# Substitutions in a minibinder against Vibrio PTS sugar transporter subunit IIA

The target was PTS sugar transporter subunit IIA from Vibrio.

Target sequence: MMGEYQTKQGVLVEIFQGQVRIAMGGLVVTDKVENIHAITINALDGSSSFYLAVDDSNALLFVEDLAELEAVAQVLGIEVEKG

Starting binder sequence: SKEKIDELIKEIKKNIEEQYNKIKENLSEDDKKEFDELAKELDEAIKNLGYDEESLDKVIDKIYKASQILAYYGDPIIQVVMAKKAHKLRKALQ

All structures and effects on binding were computational predictions rather than measurements.

## A83Q and K84E

In binder helix 4, Ala83 rested on target Ile39, while Lys84 lay against target Asp55 and hydrogen-bonded to the backbone of Val54 and Ser57. In the prediction, A83Q with K84E appeared to impair binding severely, and the starting design remained the baseline. No reliable pose emerged. Glutamine may have crowded a nonpolar site, or glutamate may have been repelled by Asp55.

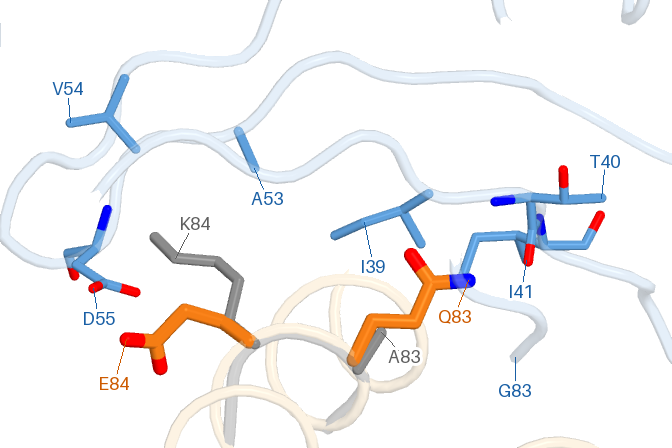
A83Q and K84E, superposed on the baseline pose near target Ile39, Val54 and Asp55, with old side chains gray, new ones orange and target residues blue. Here and below, any dashes link polar atoms that lie close in one sampled model; the text follows the consensus of the predictions, so the two can differ.

## D31H and A83V

Binder Asp31, in helix 2, only grazed target Leu44, and Ala83 touched target Ile39. What D31H and A83V produced was tighter predicted binding, and this candidate became the baseline. His31 packed against Leu44 and Val83 stayed on Ile39, although binder Lys84 no longer leaned on target Asp55. Both new side chains plausibly suited their aliphatic partners better, but their contributions were not separated.

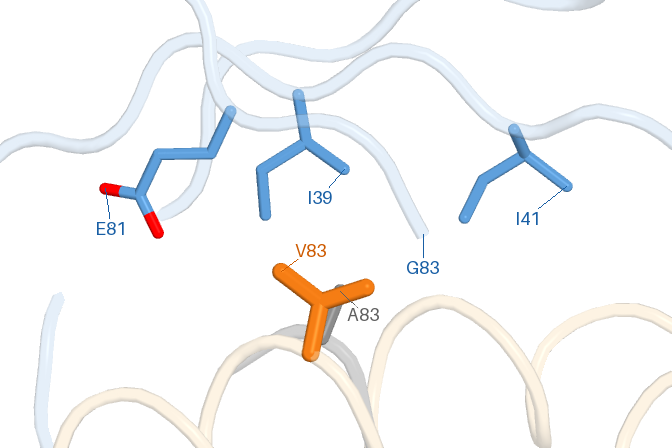
A83V with target Ile39, Ile41, Glu81 and Gly83.

## Y64L and Y72W

In binder helix 3, Tyr64 contacted target Gly83, the last residue of that chain, and Tyr72 contacted target Leu44. Predicted affinity for the Y64L/Y72W variant fell sharply, and neither substitution was kept. The complex could not be modelled with confidence. Losing the ring at position 64 or enlarging the one at 72 could have been responsible.

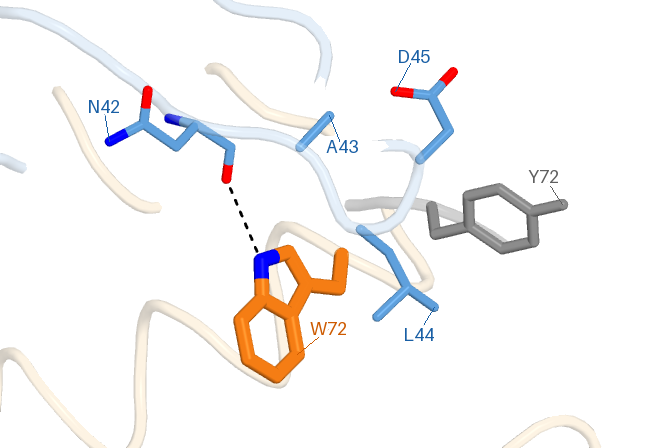
Y72W with target Asn42, Ala43, Leu44 and Asp45.

## Y64T

Binder Tyr64, which lay against target Gly83, was next replaced alone. Y64T appeared to weaken modelled binding and was discarded. Thr64 made only marginal contact with Gly83, suggesting that it was too short to cover the end of the target strand.

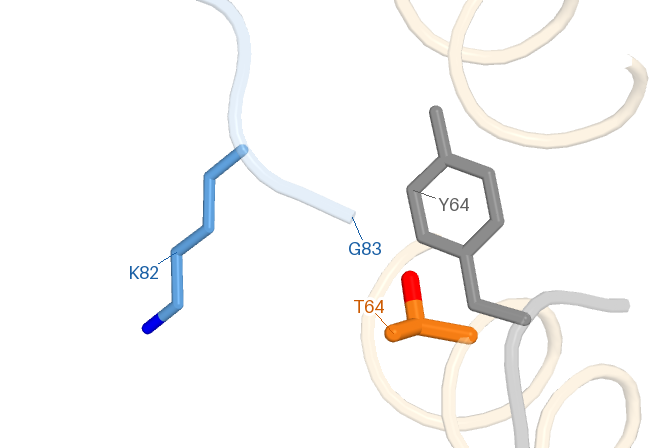
Y64T with target Lys82 and Gly83.

## I77N

Ile77, early in binder helix 4, packed against target Leu60. What I77N produced was essentially unaltered predicted binding, so the baseline stood. Asn77 scarcely reached Leu60, while binder Val83 picked up target Glu81. The hydrophobic contact at position 77 therefore seemed to contribute little, or to be easily compensated.

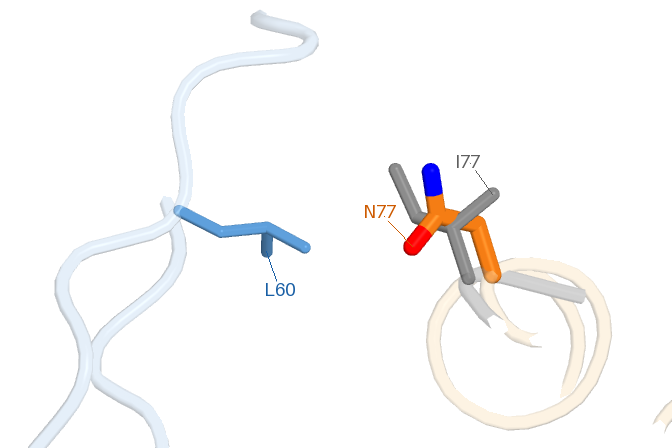
I77N with target Leu60.

## Y64M

This candidate placed methionine at binder position 64, where tyrosine met target Gly83. Predicted affinity for the Y64M variant went down, and tyrosine was retained. Met64 still packed on Gly83, so loss of contact did not explain the result. A flat, rigid ring may have fitted the exposed backbone of glycine better than a flexible chain did.

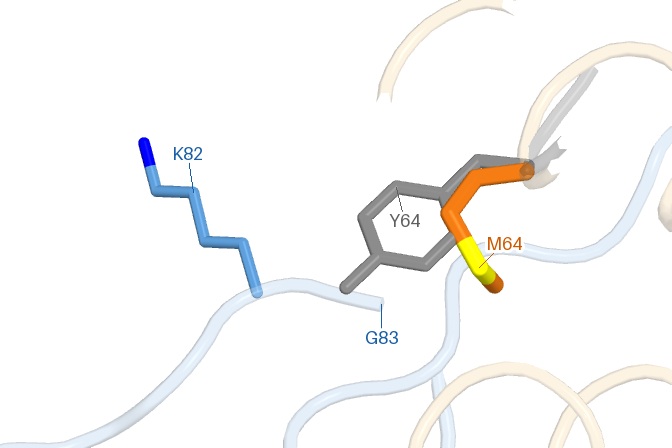
Y64M with target Lys82 and Gly83.

## Y64F, I69V and V80D

Binder Tyr64 and Ile69 touched target Gly83 and Leu44, respectively, and binder Val80 sat among target Ile41, Tyr51 and Leu60. Together, Y64F, I69V and V80D appeared to damage predicted binding badly and were dropped. No credible arrangement of the two chains was found. Burying a carboxylate in the hydrophobic patch around position 80 was the likeliest cause, although V80D was not tested alone.

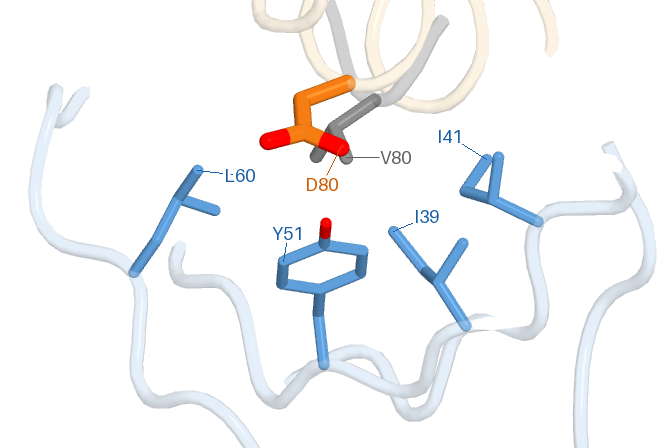
V80D, superposed on the baseline pose, with target Ile39, Ile41, Tyr51 and Leu60.

## Y64N and H87L

Binder Tyr64 rested on target Gly83, and His87, in helix 4, on target His37. What Y64N and H87L produced was weaker predicted binding, leaving the baseline unchanged. Asn64 kept the Gly83 contact, and Leu87 touched both His37 and target Glu81, so the contacts offered no clear explanation. Either removing the ring at 64 or placing a nonpolar group beside Glu81 may have been costly.

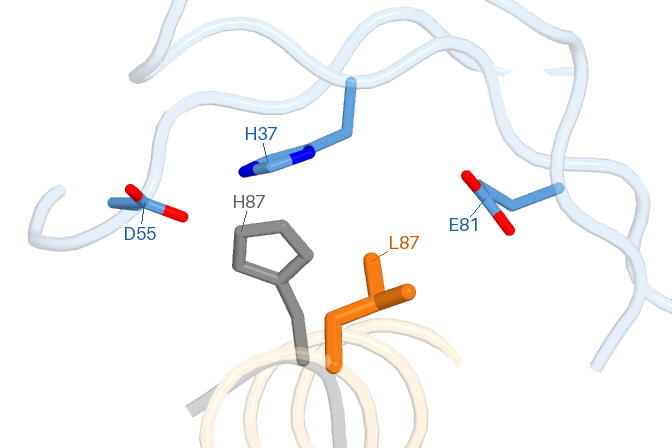
H87L with target His37, Asp55 and Glu81.

## I69L, I77F and V80L

Binder Ile69 contacted target Leu44, Ile77 contacted target Leu60, and Val80 contacted target Ile41, Tyr51 and Leu60. Predicted affinity for the I69L/I77F/V80L variant dropped steeply, and it was set aside. Its binding mode was unresolved. All three positions stayed hydrophobic, which pointed to shape as the problem, perhaps too much bulk at 77 and 80 near Leu60.

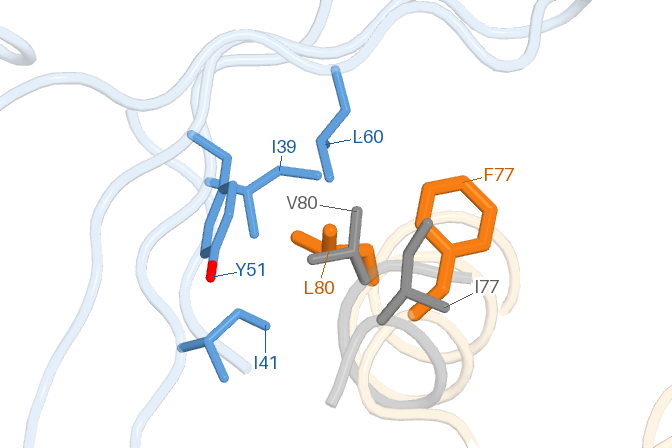
I77F and V80L with target Ile39, Ile41, Tyr51 and Leu60.

## I69E, I77T and V83A

Binder Ile69, Ile77 and Val83 lay on target Leu44, Leu60 and Ile39, respectively. In the model, I69E, I77T and V83A appeared to impair binding greatly, and none was carried forward. The candidate had no dependable pose. Position 77 had already tolerated a polar residue, so a charge beside Leu44 and reduced coverage of Ile39 were the more plausible liabilities.

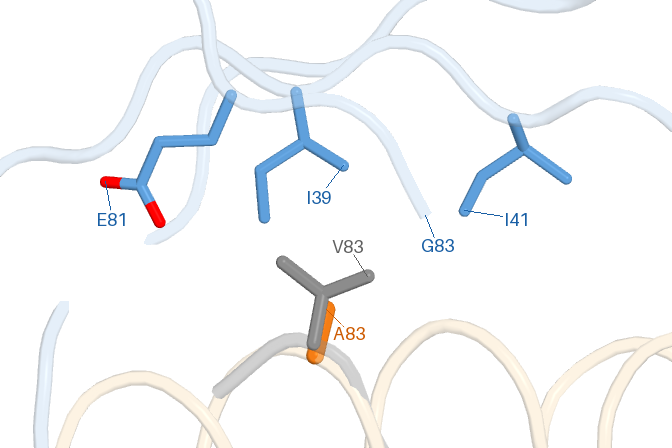
V83A, superposed on the baseline pose, with target Ile39, Ile41, Glu81 and Gly83.

## I69V

Binder Ile69, which packed on target Leu44, was shortened by one carbon. What I69V produced was weaker modelled binding, and isoleucine stayed. Val69 had no persistent target contact, and binder His31 also lost Leu44. Binder Gln68, Tyr72 and Val83 gained contacts with target Ala43, Asp45 and Glu81, respectively, but these evidently did not compensate. Isoleucine probably completed a snug enclosure around Leu44.

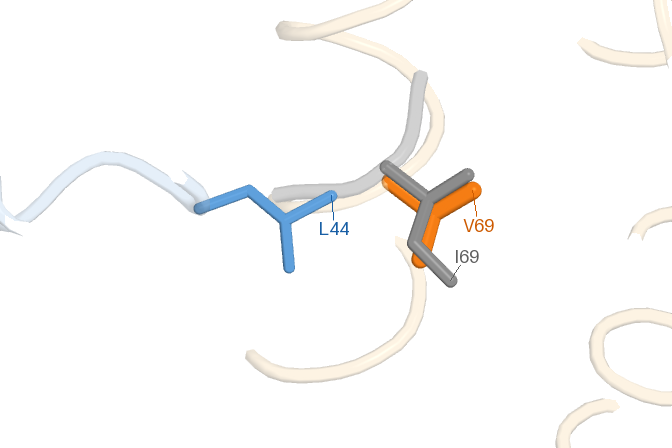
I69V with target Leu44.

## V83G

This substitution removed the side chain of binder Val83, which covered target Ile39. Predicted affinity for the V83G variant decreased, and valine was kept. The new glycine lost Ile39 and merely brushed the target's own Gly83. It probably left a gap in the hydrophobic packing and may also have loosened helix 4.

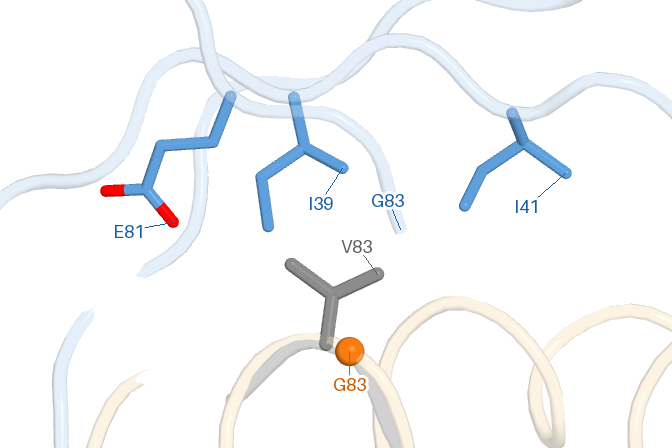
V83G with target Ile39, Ile41, Glu81 and Gly83.

## Y72L, I77A and K84R

Binder Tyr72 touched target Leu44, Ile77 touched target Leu60, and Lys84 hydrogen-bonded to the backbone of target Val54 and Ser57. Y72L, I77A and K84R appeared to reduce predicted binding drastically, and the baseline was retained. The binder could not be placed with confidence. Thinner packing over the two leucines or a poor fit of arginine's larger head group could have contributed.

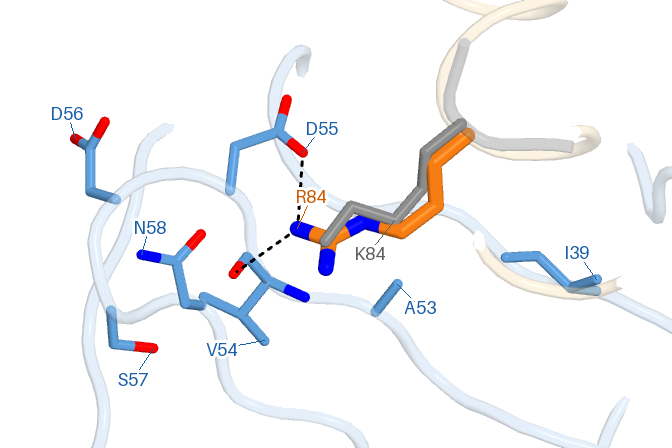
K84R with target Ile39, Val54, Asp55 and Ser57.

## K84I

Binder Lys84, the hydrogen-bond donor to the backbone of target Val54 and Ser57, was now replaced alone. What K84I produced was tighter predicted binding, and it entered the baseline. Ile84 gave up those bonds and packed against target His37, Ile39 and Asp55, while binder Val83 gained target Glu81. Extending the nonpolar cover over Ile39 was apparently worth more than hydrogen bonds from a flexible lysine, which had to compete with water.

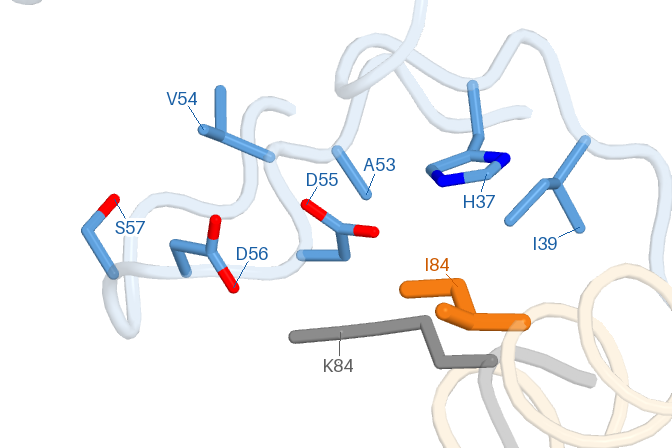
K84I with target His37, Ile39, Val54, Asp55 and Ser57.

## Y64H, Q68R and L89M

Binder Tyr64 contacted target Gly83, while Gln68, also in helix 3, lay on target Leu44 and hydrogen-bonded to the backbone of Asn42. Leu89, in binder helix 4, had no lasting target contact. Predicted affinity for the Y64H/Q68R/L89M variant went up, and all three substitutions were adopted.

His64 kept a ring against Gly83, and Met89 remained off the interface. Arg68 preserved the glutamine's contacts and added a hydrogen bond to the Gly83 backbone. Binder Val83 gained target Lys82, whereas binder His87 lost a hydrogen bond to target Glu81. Arginine's reach from Asn42 to the chain end offered a plausible explanation, but no variant isolated it.

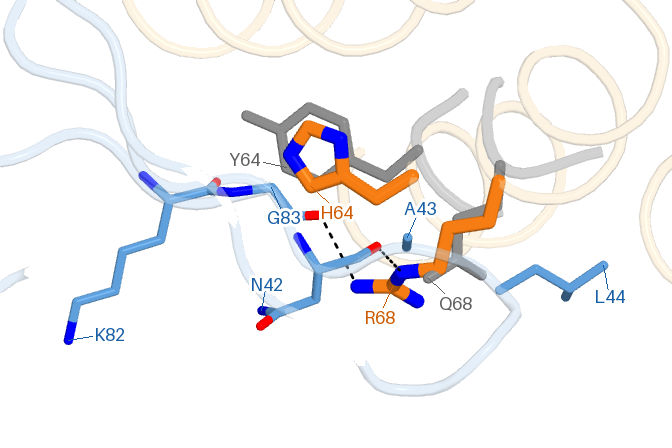
Y64H and Q68R with target Asn42, Leu44, Lys82 and Gly83.

## A39I and P76Q

Neither binder Ala39, in helix 2, nor Pro76, at the start of helix 4, touched the target consistently. A39I with P76Q appeared to impair modelled binding severely and was not retained. The new residues also lacked stable target contacts, yet the binder adopted a different pose. The effect was presumably indirect, acting through the arrangement of the binder's helices.

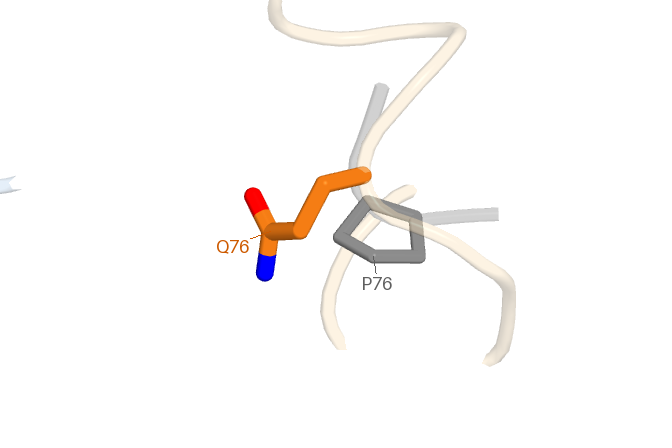
P76Q, with the baseline binder superposed on the variant's pose and no target residue close enough to draw.

## P76Q

Binder Pro76, which had no regular partner on the target, was then changed without A39I. What P76Q produced was far weaker predicted binding, and proline was kept. No trustworthy pose was obtained. This substitution was thus sufficient for a large loss, possibly because proline fixed the turn that oriented helix 4 against helix 3.

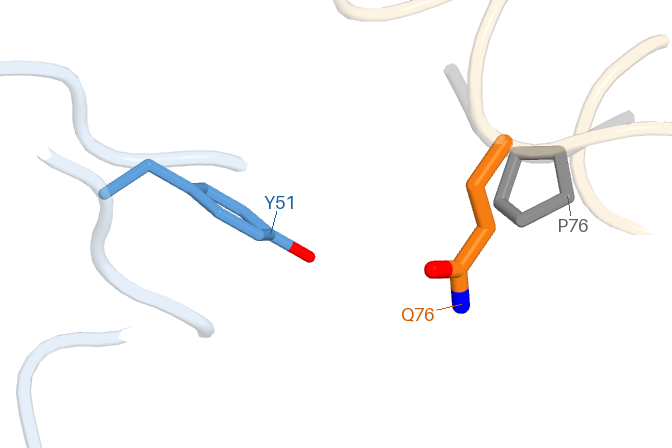
P76Q, superposed on the baseline pose, with target Tyr51.

## Final design and preferences of the target

The best design combined D31H, Y64H, Q68R, A83V, K84I and L89M. It was predicted to bind far better than the starting design, with a confidently modelled interface.

Final binder sequence: SKEKIDELIKEIKKNIEEQYNKIKENLSEDHKKEFDELAKELDEAIKNLGYDEESLDKVIDKIHKASRILAYYGDPIIQVVMVIKAHKMRKALQ

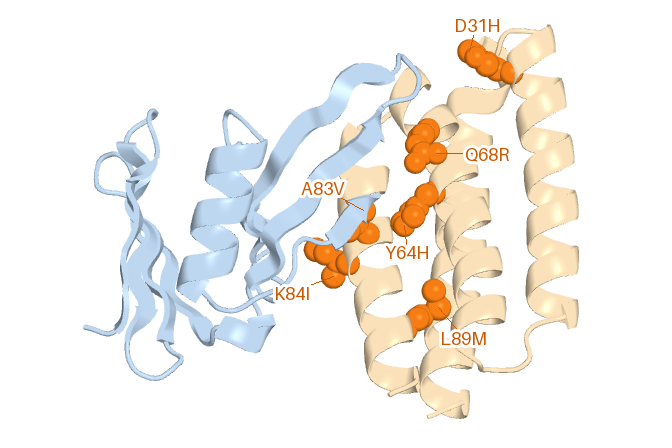
The final complex, with the target pale blue, the binder pale orange and side chains differing from the start as orange spheres.

The predictions favored compact, branched hydrophobic residues in helix 4 against the target's strands: binder Val80 on Ile41, Tyr51 and Leu60, Val83 on Ile39, and Ile84 on His37 and Ile39. They also favored enclosing the target's loop residue Leu44 with binder His31, Arg68, Ile69 and Tyr72, where even valine at 69 seemed too short.

Polar contacts in the favored model bordered this packing. Binder Arg68 and Gln79 hydrogen-bonded to the backbone of target Asn42, Arg68 also reached target Gly83, and binder Lys88 formed a salt bridge with target Asp55. Binder His87 lay against target Glu81. At binder position 64, a tyrosine or histidine ring over Gly83 seemed preferable to threonine or methionine, while position 77 tolerated asparagine.

The predictions argued against removing the side chain at binder position 83 and against replacing Pro76 with glutamine, despite its lack of target contact. Less certainly, because the evidence came from combined substitutions, they disfavored acidic residues at 69, 80 and 84, extra bulk at 77 and 80, and replacement of Tyr72.